Researcher: A tryptophan lies on a strand of our target, the archaeal MJ1316 RNA cyclic group end recognition domain-containing protein, in the site facing an antibody Fv.

The target is: MVYPREVLNKFKWTDGESLDDATIWYIHRGSPGDIMAISGRRIKNLGPGFFEVDDATIPYHRILRIEYRGEVVFDKEVESARQEKDSTTQQ

The starting Fv is: VH: EVQLVQSGAEVKKPGSSVKVSCKASGGTISNYAVSWVRQAPGQGLEWMGGIIISGDVTNYAQKFQGRVTITADESTSTAYMELSSLRSEDTAVYYCARGYLSRGYLGIYFDSWGQGTLVTVSS VL: NFMLTQPHSVSESPGKTVTISCTRSSGSIGSYGVYWYQQRPGSAPTTVIYRNNKRPSGVPDRFSGSIDSSSNSASLTISGLKTEDEADYYCQSYGRTSGQMVFGGGTKLTVL

Backbone model:
């Protein structure tokens, strides 16, 4: 399974990688369609259950998509469909 | 209801630059995506790039990388597209479109299009 | 990268039904969402379908979209054709490349 926190920490802590090269799409009430996208360079901190942008804290489970260096590396809809298929096949 | 009003038609010489504006009226571009799409005479639609200002996110089509710059000014609700090193094949109508992420398959739903700006490049 | 292929033109009589196809060259048509735009002569495009089969407010329910995984294609179907439906229609989708949009080549619909 692909988890958003692990993806973001990989970019932050791996030599040759950078959060600055990521784009994060997440649920944000008050935005049109309740979705926002930010550059990873706007992330101030990666906490245990949340990440910080400006003065806001955002839970990782609100992340809908992560893009990195021109590629989609996490998509919540794709992950949900894969989990449902795997569960159905095992049962 | 939002209206996107673009700057007027331009005639340019090869090698010069053009900057087209796209102003939102009756709405905002804050927390929206603004994309630029062009259409050469008798041809189809071609995506050039887009911006989400509030997130500091800009993407360009590879064909235009290095020649296109997309910017915006939240205080005036205006987006800009600048295309440099113009050639005759850059003659086209340039459209802006405002949109936001549609749920499900994460893509942009465009809820408004500008009227288009004809840019003619001739010697 | 991928391409979206549409027929160059289609025609049909008023009151009838027309289907415009959009075939994806690589990657699954069902993975990235399909969007449809109408462009009347001399006008800017407008969105008529988003996310495969959803209609924006104000678009008549005679416009519908569908996906066919077996042919790796999407379709725009317009029933009860009216003369004002005469326009160019473009499909559009995304790929693995971040933020990159790809348009189909467009289909001219003639209502005879």
């Amino acid at each position: 399974m692909v988890y958003p926190r692990e993806v973001l920490n990989k970019f932050k802590w791996t030599d040759g990688e950078s959060l600055d090269d990521a784009t994060i799409w997440y649920i944000h009430r008050g935005s049109p369609g309740d979705i926002m996208a930010i550059s990873g360079r706007r992330i101030k901190n990666l906490g245990p259950g949340f990440f910080e942008v400006d003065d806001a804290t955002i839970p990782y489970h609100r992340i809908l998509r992560i893009e990195y260096r021109g590629e989609v590396v996490f998509d919540k809809e794709v992950e949900s469909a894969r989990q449902e298929k795997d569960s159905t096949t095992q049962q | 209801e939002v209206q996107l009003v673009q700057s007027g038609a331009e005639v340019k010489k090869p090698g010069s630059s053009v900057k087209v504006s796209c102003k939102a009226s009756g709405g905002t571009i804050s927390n929206y995506a603004v994309s630029w799409v062009r259409q050469a005479p008798g041809q189809g639609l071609e995506w050039m790039g887009g911006i989400i200002i509030s997130g500091d996110v800009t993407n360009y089509a590879q064909k235009f990388q290095g020649r296109v710059t997309i910017t915006a000014d939240e205080s005036t609700s205006t987006a800009y597209m600048e295309l440099s090193s113009l050639r005759s094949e850059d003659t086209a109508v340039y459209y802006c479109a405002r949109g936001y992420l549609s749920r499900g398959y994460l893509g942009i739903y465009f809820d408004s299009w500008g009227q288009g700006t004809l840019v003619t490049v001739s010697s | 990268n991928f391409m979206l292929t549409q027929p160059h033109s289609v025609s049909e009589s008023p009151g009838k039904t027309v289907t415009i196809s959009c075939t994806r060259s690589s990657g699954s048509i069902g993975s990235y969402g399909v969007y449809w735009y109408q462009q009347r002569p001399g006008s800017a495009p407008t969105t008529v379908i988003y996310r495969n089969n959803k209609r924006p407010s104000g678009v008549p329910d005679r416009f519908s979209g569908s996906i066919d995984s077996s042919s790796n294609s999407a379709s725009l179907t317009i029933s009860g054709l009216k003369t004002e439906d005469e326009a160019d229609y473009y499909c559009q989708s995304y790929g693995r490349t971040s933020g990159q949009m790809v348009f189909g080549g467009g289909t001219k619909l003639t209502v005879l």

Modeller: HC and LC mark the antibody's heavy and light chains, each numbered sequentially; unmarked residues are the target's. However plausible, these structures and binding effects are computed, not measured.

Researcher: What does HC G55→R do in CDR-H2?

Modeller: It is predicted to weaken binding. The glycine hydrogen-bonds to S39, backbone to backbone, while the arginine variant has no reliable pose. That close approach may leave little room for a side chain.

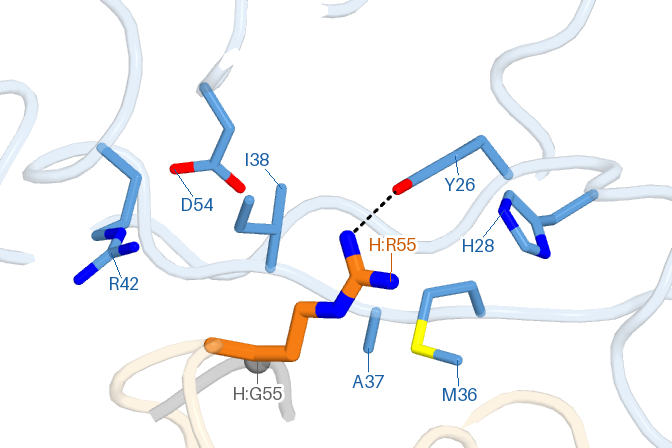
HC G55→R near M36, A37, I38 and R42, with the old side chain gray, the new orange and target residues blue. Only one of the repeated predictions is pictured each time, with dashes for its possible hydrogen bonds; a bond that most other predictions lack is treated as absent in the text.

Researcher: And HC N31→F, HC Y32→L and HC Y100→W with LC T97→F?

Modeller: Together they are predicted to impair binding. Both phenylalanines add packing, but HC L32 loses the loop residue P32 and HC W100 loses G33. No single swap can be blamed.

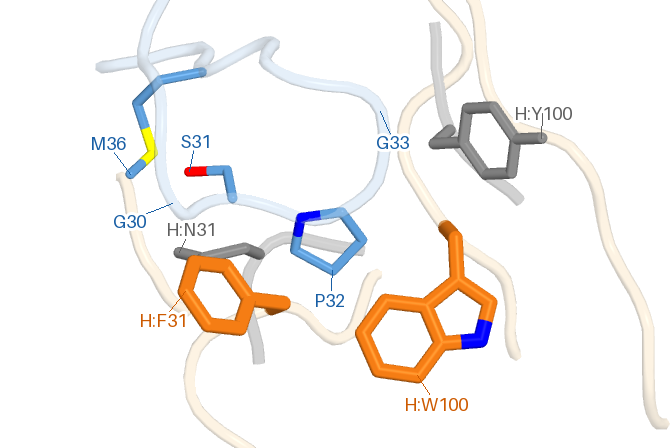
HC N31→F and HC Y100→W beside S31, P32, G33 and M36.

Researcher: What about HC R103→I in CDR-H3?

Modeller: Predicted binding is about the same. Isoleucine keeps I35 and adds W25, L64 and R65, but neighbouring binder residues lose contacts, perhaps cancelling the gain. The swap is not kept.

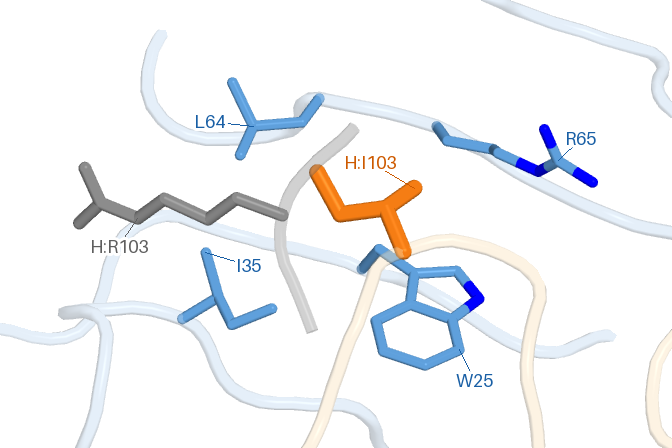
HC R103→I among W25, I35, L64 and R65.

Researcher: And LC S98→K in CDR-L3?

Modeller: It leaves predicted binding essentially unchanged, so the start stays. Serine's hydrogen bonds to E67 and G70 go, and lysine sits near the similarly charged R65. The pose shifts, and new HC R103 packing against L64 and R65 may compensate.

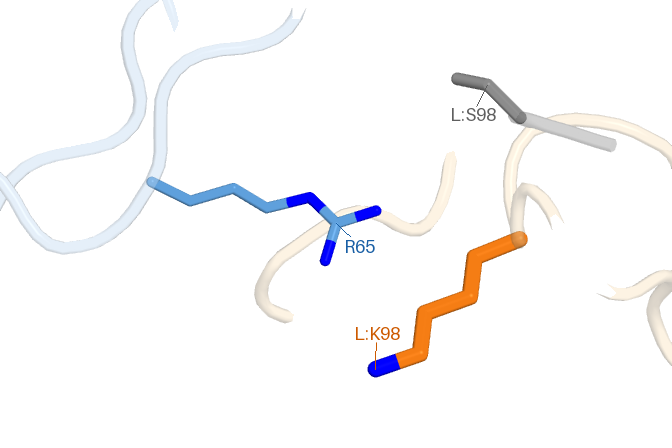
LC S98→K beside R65.

Researcher: How does HC N31→L fare in CDR-H1?

Modeller: It is predicted to strengthen binding greatly, giving the best design so far. Leucine keeps S31 and M36 and reaches P32, while HC V57 gains A37. A nonpolar side chain plausibly suits the proline ring and methionine.

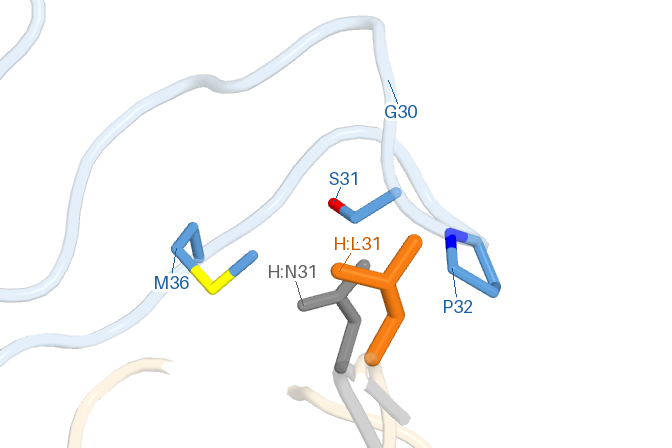
HC N31→L beside S31, P32 and M36.

Researcher: Building on that, what about HC G104→I?

Modeller: That is predicted to impair binding. Glycine grazes W25, R65 and E67, whereas isoleucine holds no lasting contact. Packing changes elsewhere too, suggesting that the bulk rearranges CDR-H3.

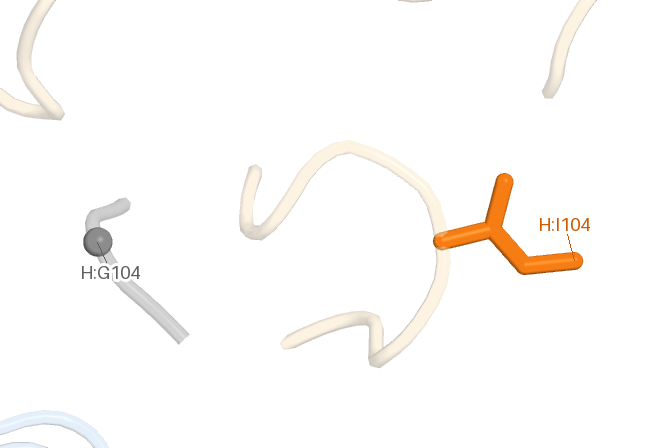
HC G104→I, with no target residue close enough to draw.

Researcher: And HC L31→N with LC S98→L?

Modeller: Predicted binding holds about level, and the pair is not kept. HC N31 loses P32 and M36; LC L98 keeps W25 but drops the hydrogen bonds to E67. New LC T97 packing against E67 and G70 may offset this.

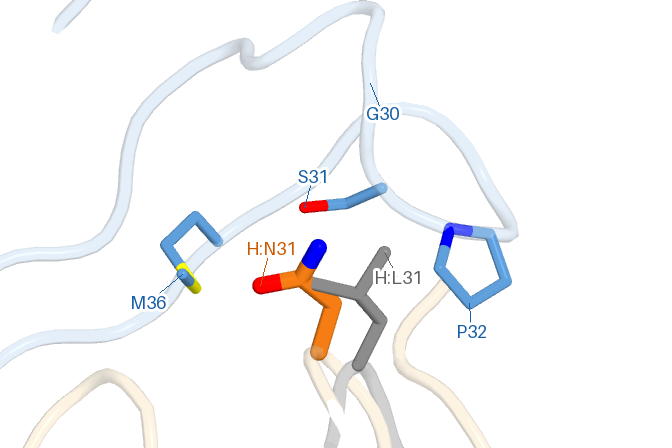
HC L31→N near S31, P32 and M36.

Researcher: What happens with HC G55→I?

Modeller: It is predicted to weaken binding sharply. No dependable pose emerges, possibly because a branched side chain obstructs the backbone pairing that glycine makes with S39.

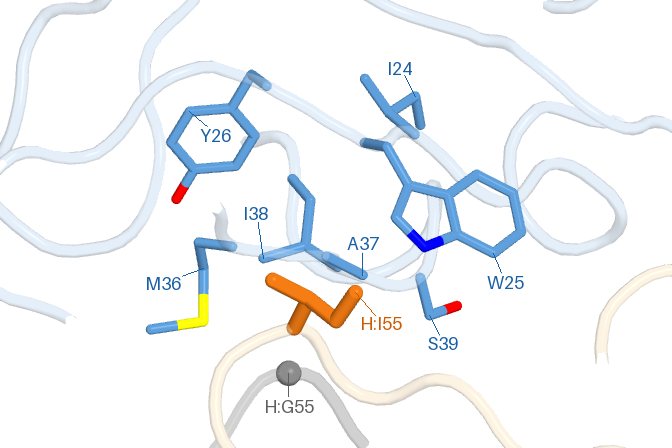
HC G55→I laid onto the earlier pose, near A37, I38 and S39.

Researcher: Take HC L31→V, HC Y32→N, HC S54→D and HC S102→N together.

Modeller: This set is predicted to impair binding severely. The shorter valine retains only P32, HC N32 loses that proline, and HC N102 lacks serine's backbone hydrogen bond to W25. HC D54 gains M36, apparently too little to compensate.

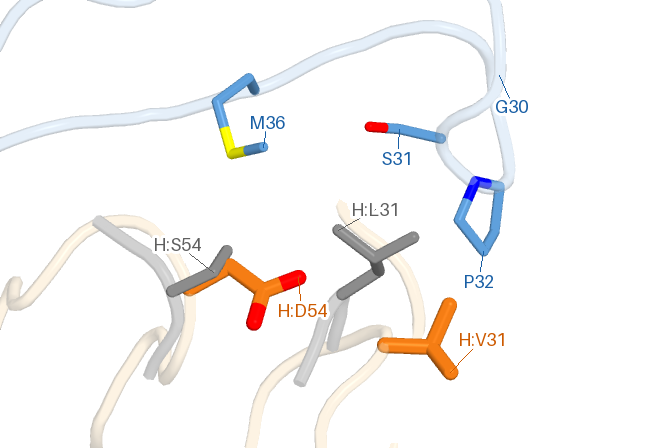
HC L31→V and HC S54→D with S31, P32 and M36.

Researcher: And HC L31→W, HC V57→W, HC L101→T and HC S102→D?

Modeller: They are predicted to weaken binding greatly. HC W31 trades P32 for H28, HC W57 loses I38, and HC T101 trades M36 for W25 and I35. HC D102 loses the bond to W25. Their separate effects are unresolved.

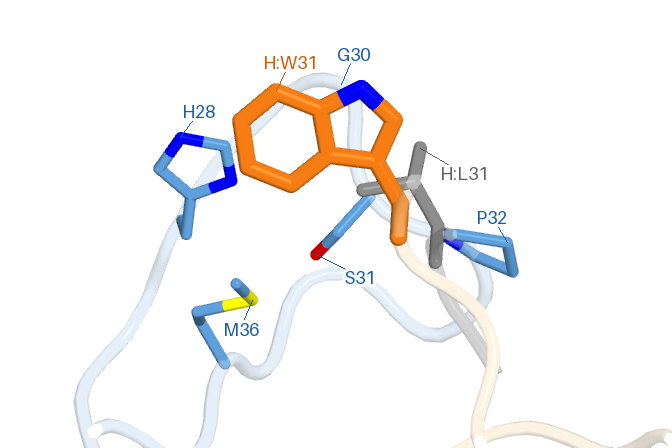
HC L31→W beside H28, S31, P32 and M36.

Researcher: What does HC G104→V do?

Modeller: Valine is predicted to impair binding. Like isoleucine, it loses glycine's light contacts, and HC L31 slips off S31. The loop may need a backbone shape that branched residues resist.

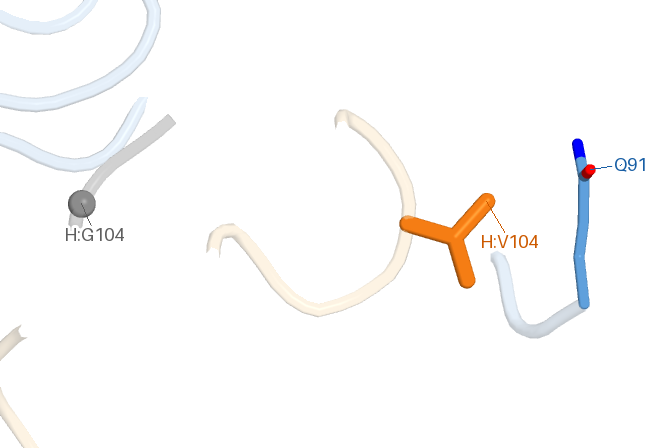
HC G104→V with target Q91.

Researcher: And HC Y100→N in CDR-H3?

Modeller: This swap is predicted to weaken binding. Tyrosine rests against P32, which asparagine only brushes. An aromatic ring probably gives proline a broader surface to lie on.

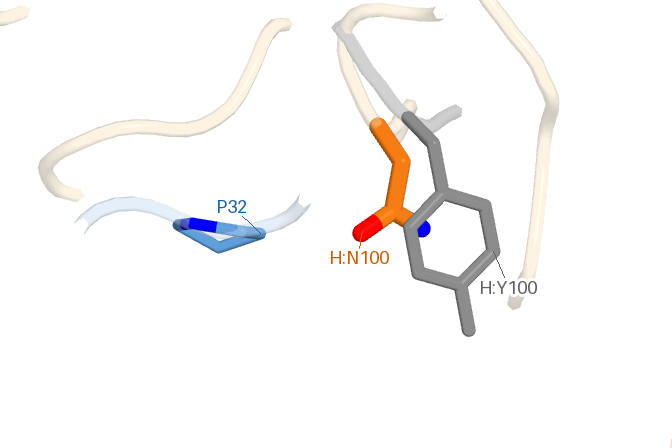
HC Y100→N beside P32.

Researcher: How about HC S54→F, HC V57→N and HC S102→F with LC S98→I?

Modeller: The combination is predicted to impair binding heavily. HC F54 adds M36, but HC N57 exchanges nonpolar packing on T23, A37 and I38 for a hydrogen bond to T23. HC F102 and LC I98 lose hydrogen bonds to W25 and E67, respectively.

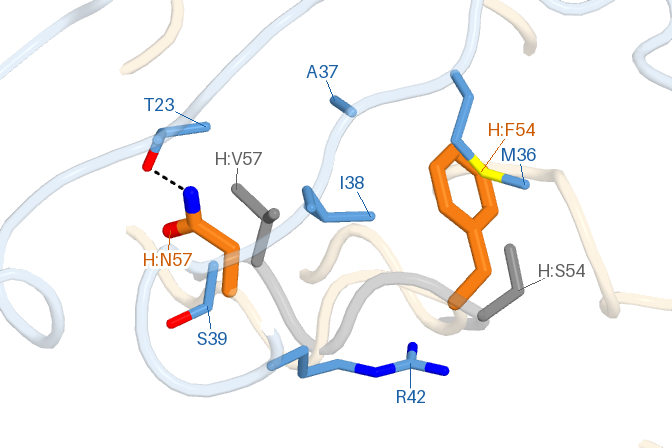
HC S54→F and HC V57→N near T23, M36, I38 and R42.

Researcher: And HC S102→H with LC T97→S?

Modeller: The pair is predicted to improve binding and joins the best design so far. Histidine gives up the backbone bond to W25 and skims G33 and I35, while LC S97, like the threonine, touches the target only lightly. These contacts don't explain the gain.

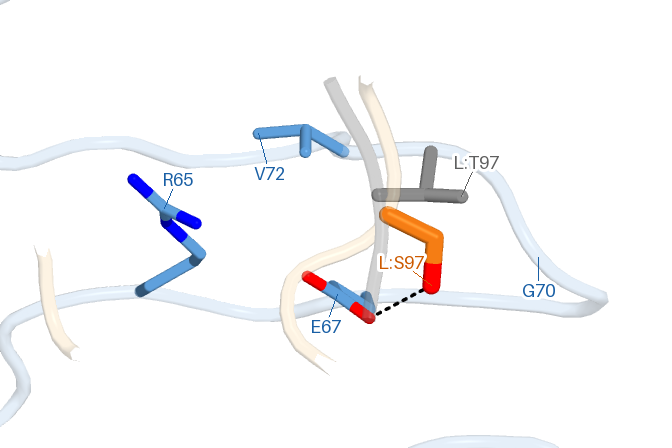
LC T97→S near R65, E67, G70 and V72.

Researcher: What about HC L31→N, HC I53→P, HC L101→I and HC H102→E?

Modeller: They are predicted to strengthen binding, and all carry forward. HC N31 meets S31 instead of H28 and M36, HC I101 keeps leucine's partners W25, I35, M36 and A37, and HC E102 just grazes I35. HC 53 makes no stable contact either way. Proline might stiffen CDR-H2, but the contacts offer no clear cause.

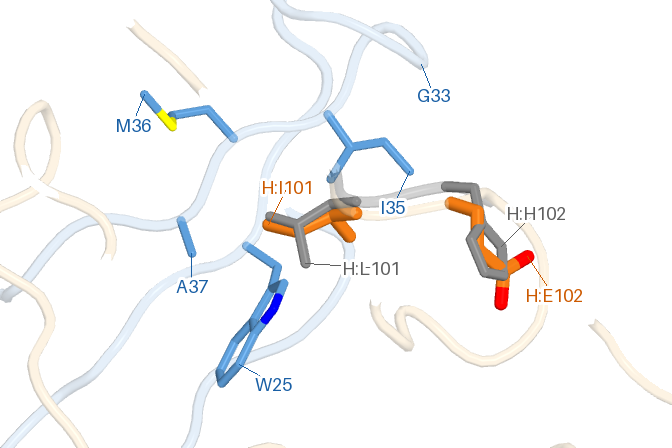
HC L101→I and HC H102→E with W25, I35, M36 and A37.

Researcher: And HC L106→D in CDR-H3?

Modeller: It is predicted to weaken binding drastically. Leucine lies against W25, I35, L64 and R65; aspartate leaves them all, though HC Y105 partly fills in. A charged group probably suits this largely nonpolar patch poorly.

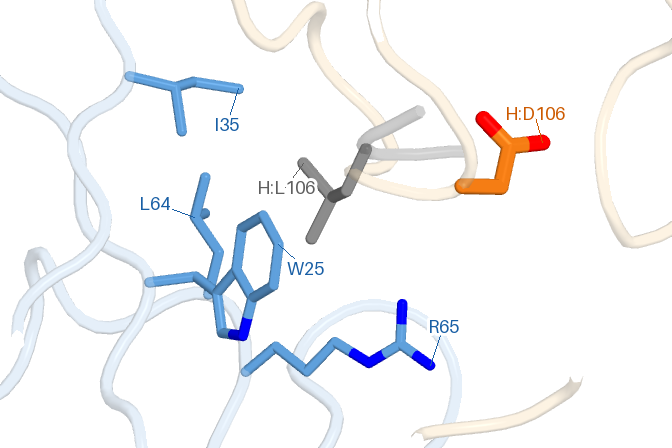
HC L106→D with W25, I35, L64 and R65.

Researcher: What of HC Y32→M, HC V57→H and HC I101→M with LC S98→Q?

Modeller: This trial is predicted to impair binding greatly. HC M32 keeps P32, and HC H57 gains W25 and E67 but loses I38. HC M101 loses M36, LC Q98 loses serine's side-chain bonds to R65 and E67, and the S39 pairing moves from HC G55 to HC S54, suggesting a displaced loop.

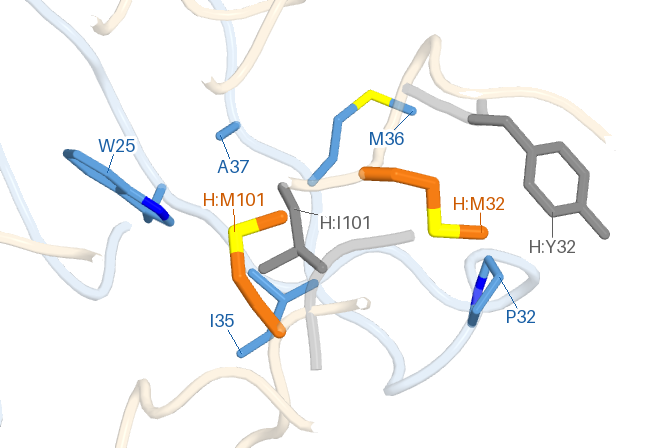
HC I101→M and HC Y32→M near W25, P32, I35 and M36.

Researcher: And HC G55→F?

Modeller: Phenylalanine is predicted to weaken binding severely. As with arginine and isoleucine, the pose is uncertain, consistent with crowding where glycine pairs with S39.

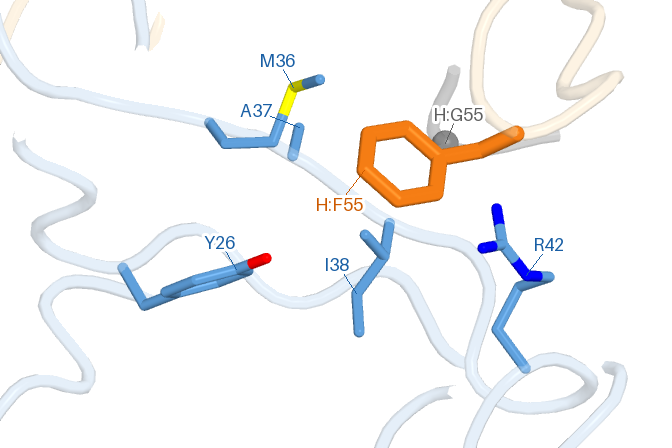
HC G55→F laid onto the earlier pose, near M36, A37, I38 and R42.

Researcher: Which design is best overall?

Modeller: The one carrying HC I53→P, HC L101→I, HC S102→E and LC T97→S. It is predicted to bind far better than the start, with a confidently modelled interface.

Its sequence is: VH: EVQLVQSGAEVKKPGSSVKVSCKASGGTISNYAVSWVRQAPGQGLEWMGGIIPSGDVTNYAQKFQGRVTITADESTSTAYMELSSLRSEDTAVYYCARGYIERGYLGIYFDSWGQGTLVTVSS VL: NFMLTQPHSVSESPGKTVTISCTRSSGSIGSYGVYWYQQRPGSAPTTVIYRNNKRPSGVPDRFSGSIDSSSNSASLTISGLKTEDEADYYCQSYGRSSGQMVFGGGTKLTVL

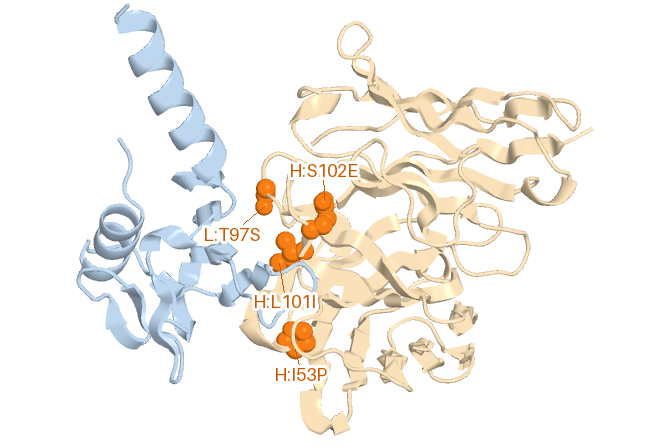
The final complex, with the target pale blue, the binder pale orange and side chains differing from the start as orange spheres.

Researcher: What does this target want from a binder?

Modeller: The predictions favor aliphatic side chains at HC 101 and HC 106 against the W25 and I35 patch, and tyrosine at HC 100 against P32. They favor glycine at HC 55, pairing with S39, and at HC 104. Leucine at HC 31 helps on its own, though the best design manages with asparagine.

Combined swaps suggest, less firmly, keeping HC Y32 on P32 and HC V57 on T23 and I38. Serines at LC 97 and LC 98 hydrogen-bond to E67, although LC 98 tolerates change, and LC R96 forms a salt bridge with E71. The modelled results argue against bulk at either glycine, a small polar residue at HC 100, and negative charge at HC 106.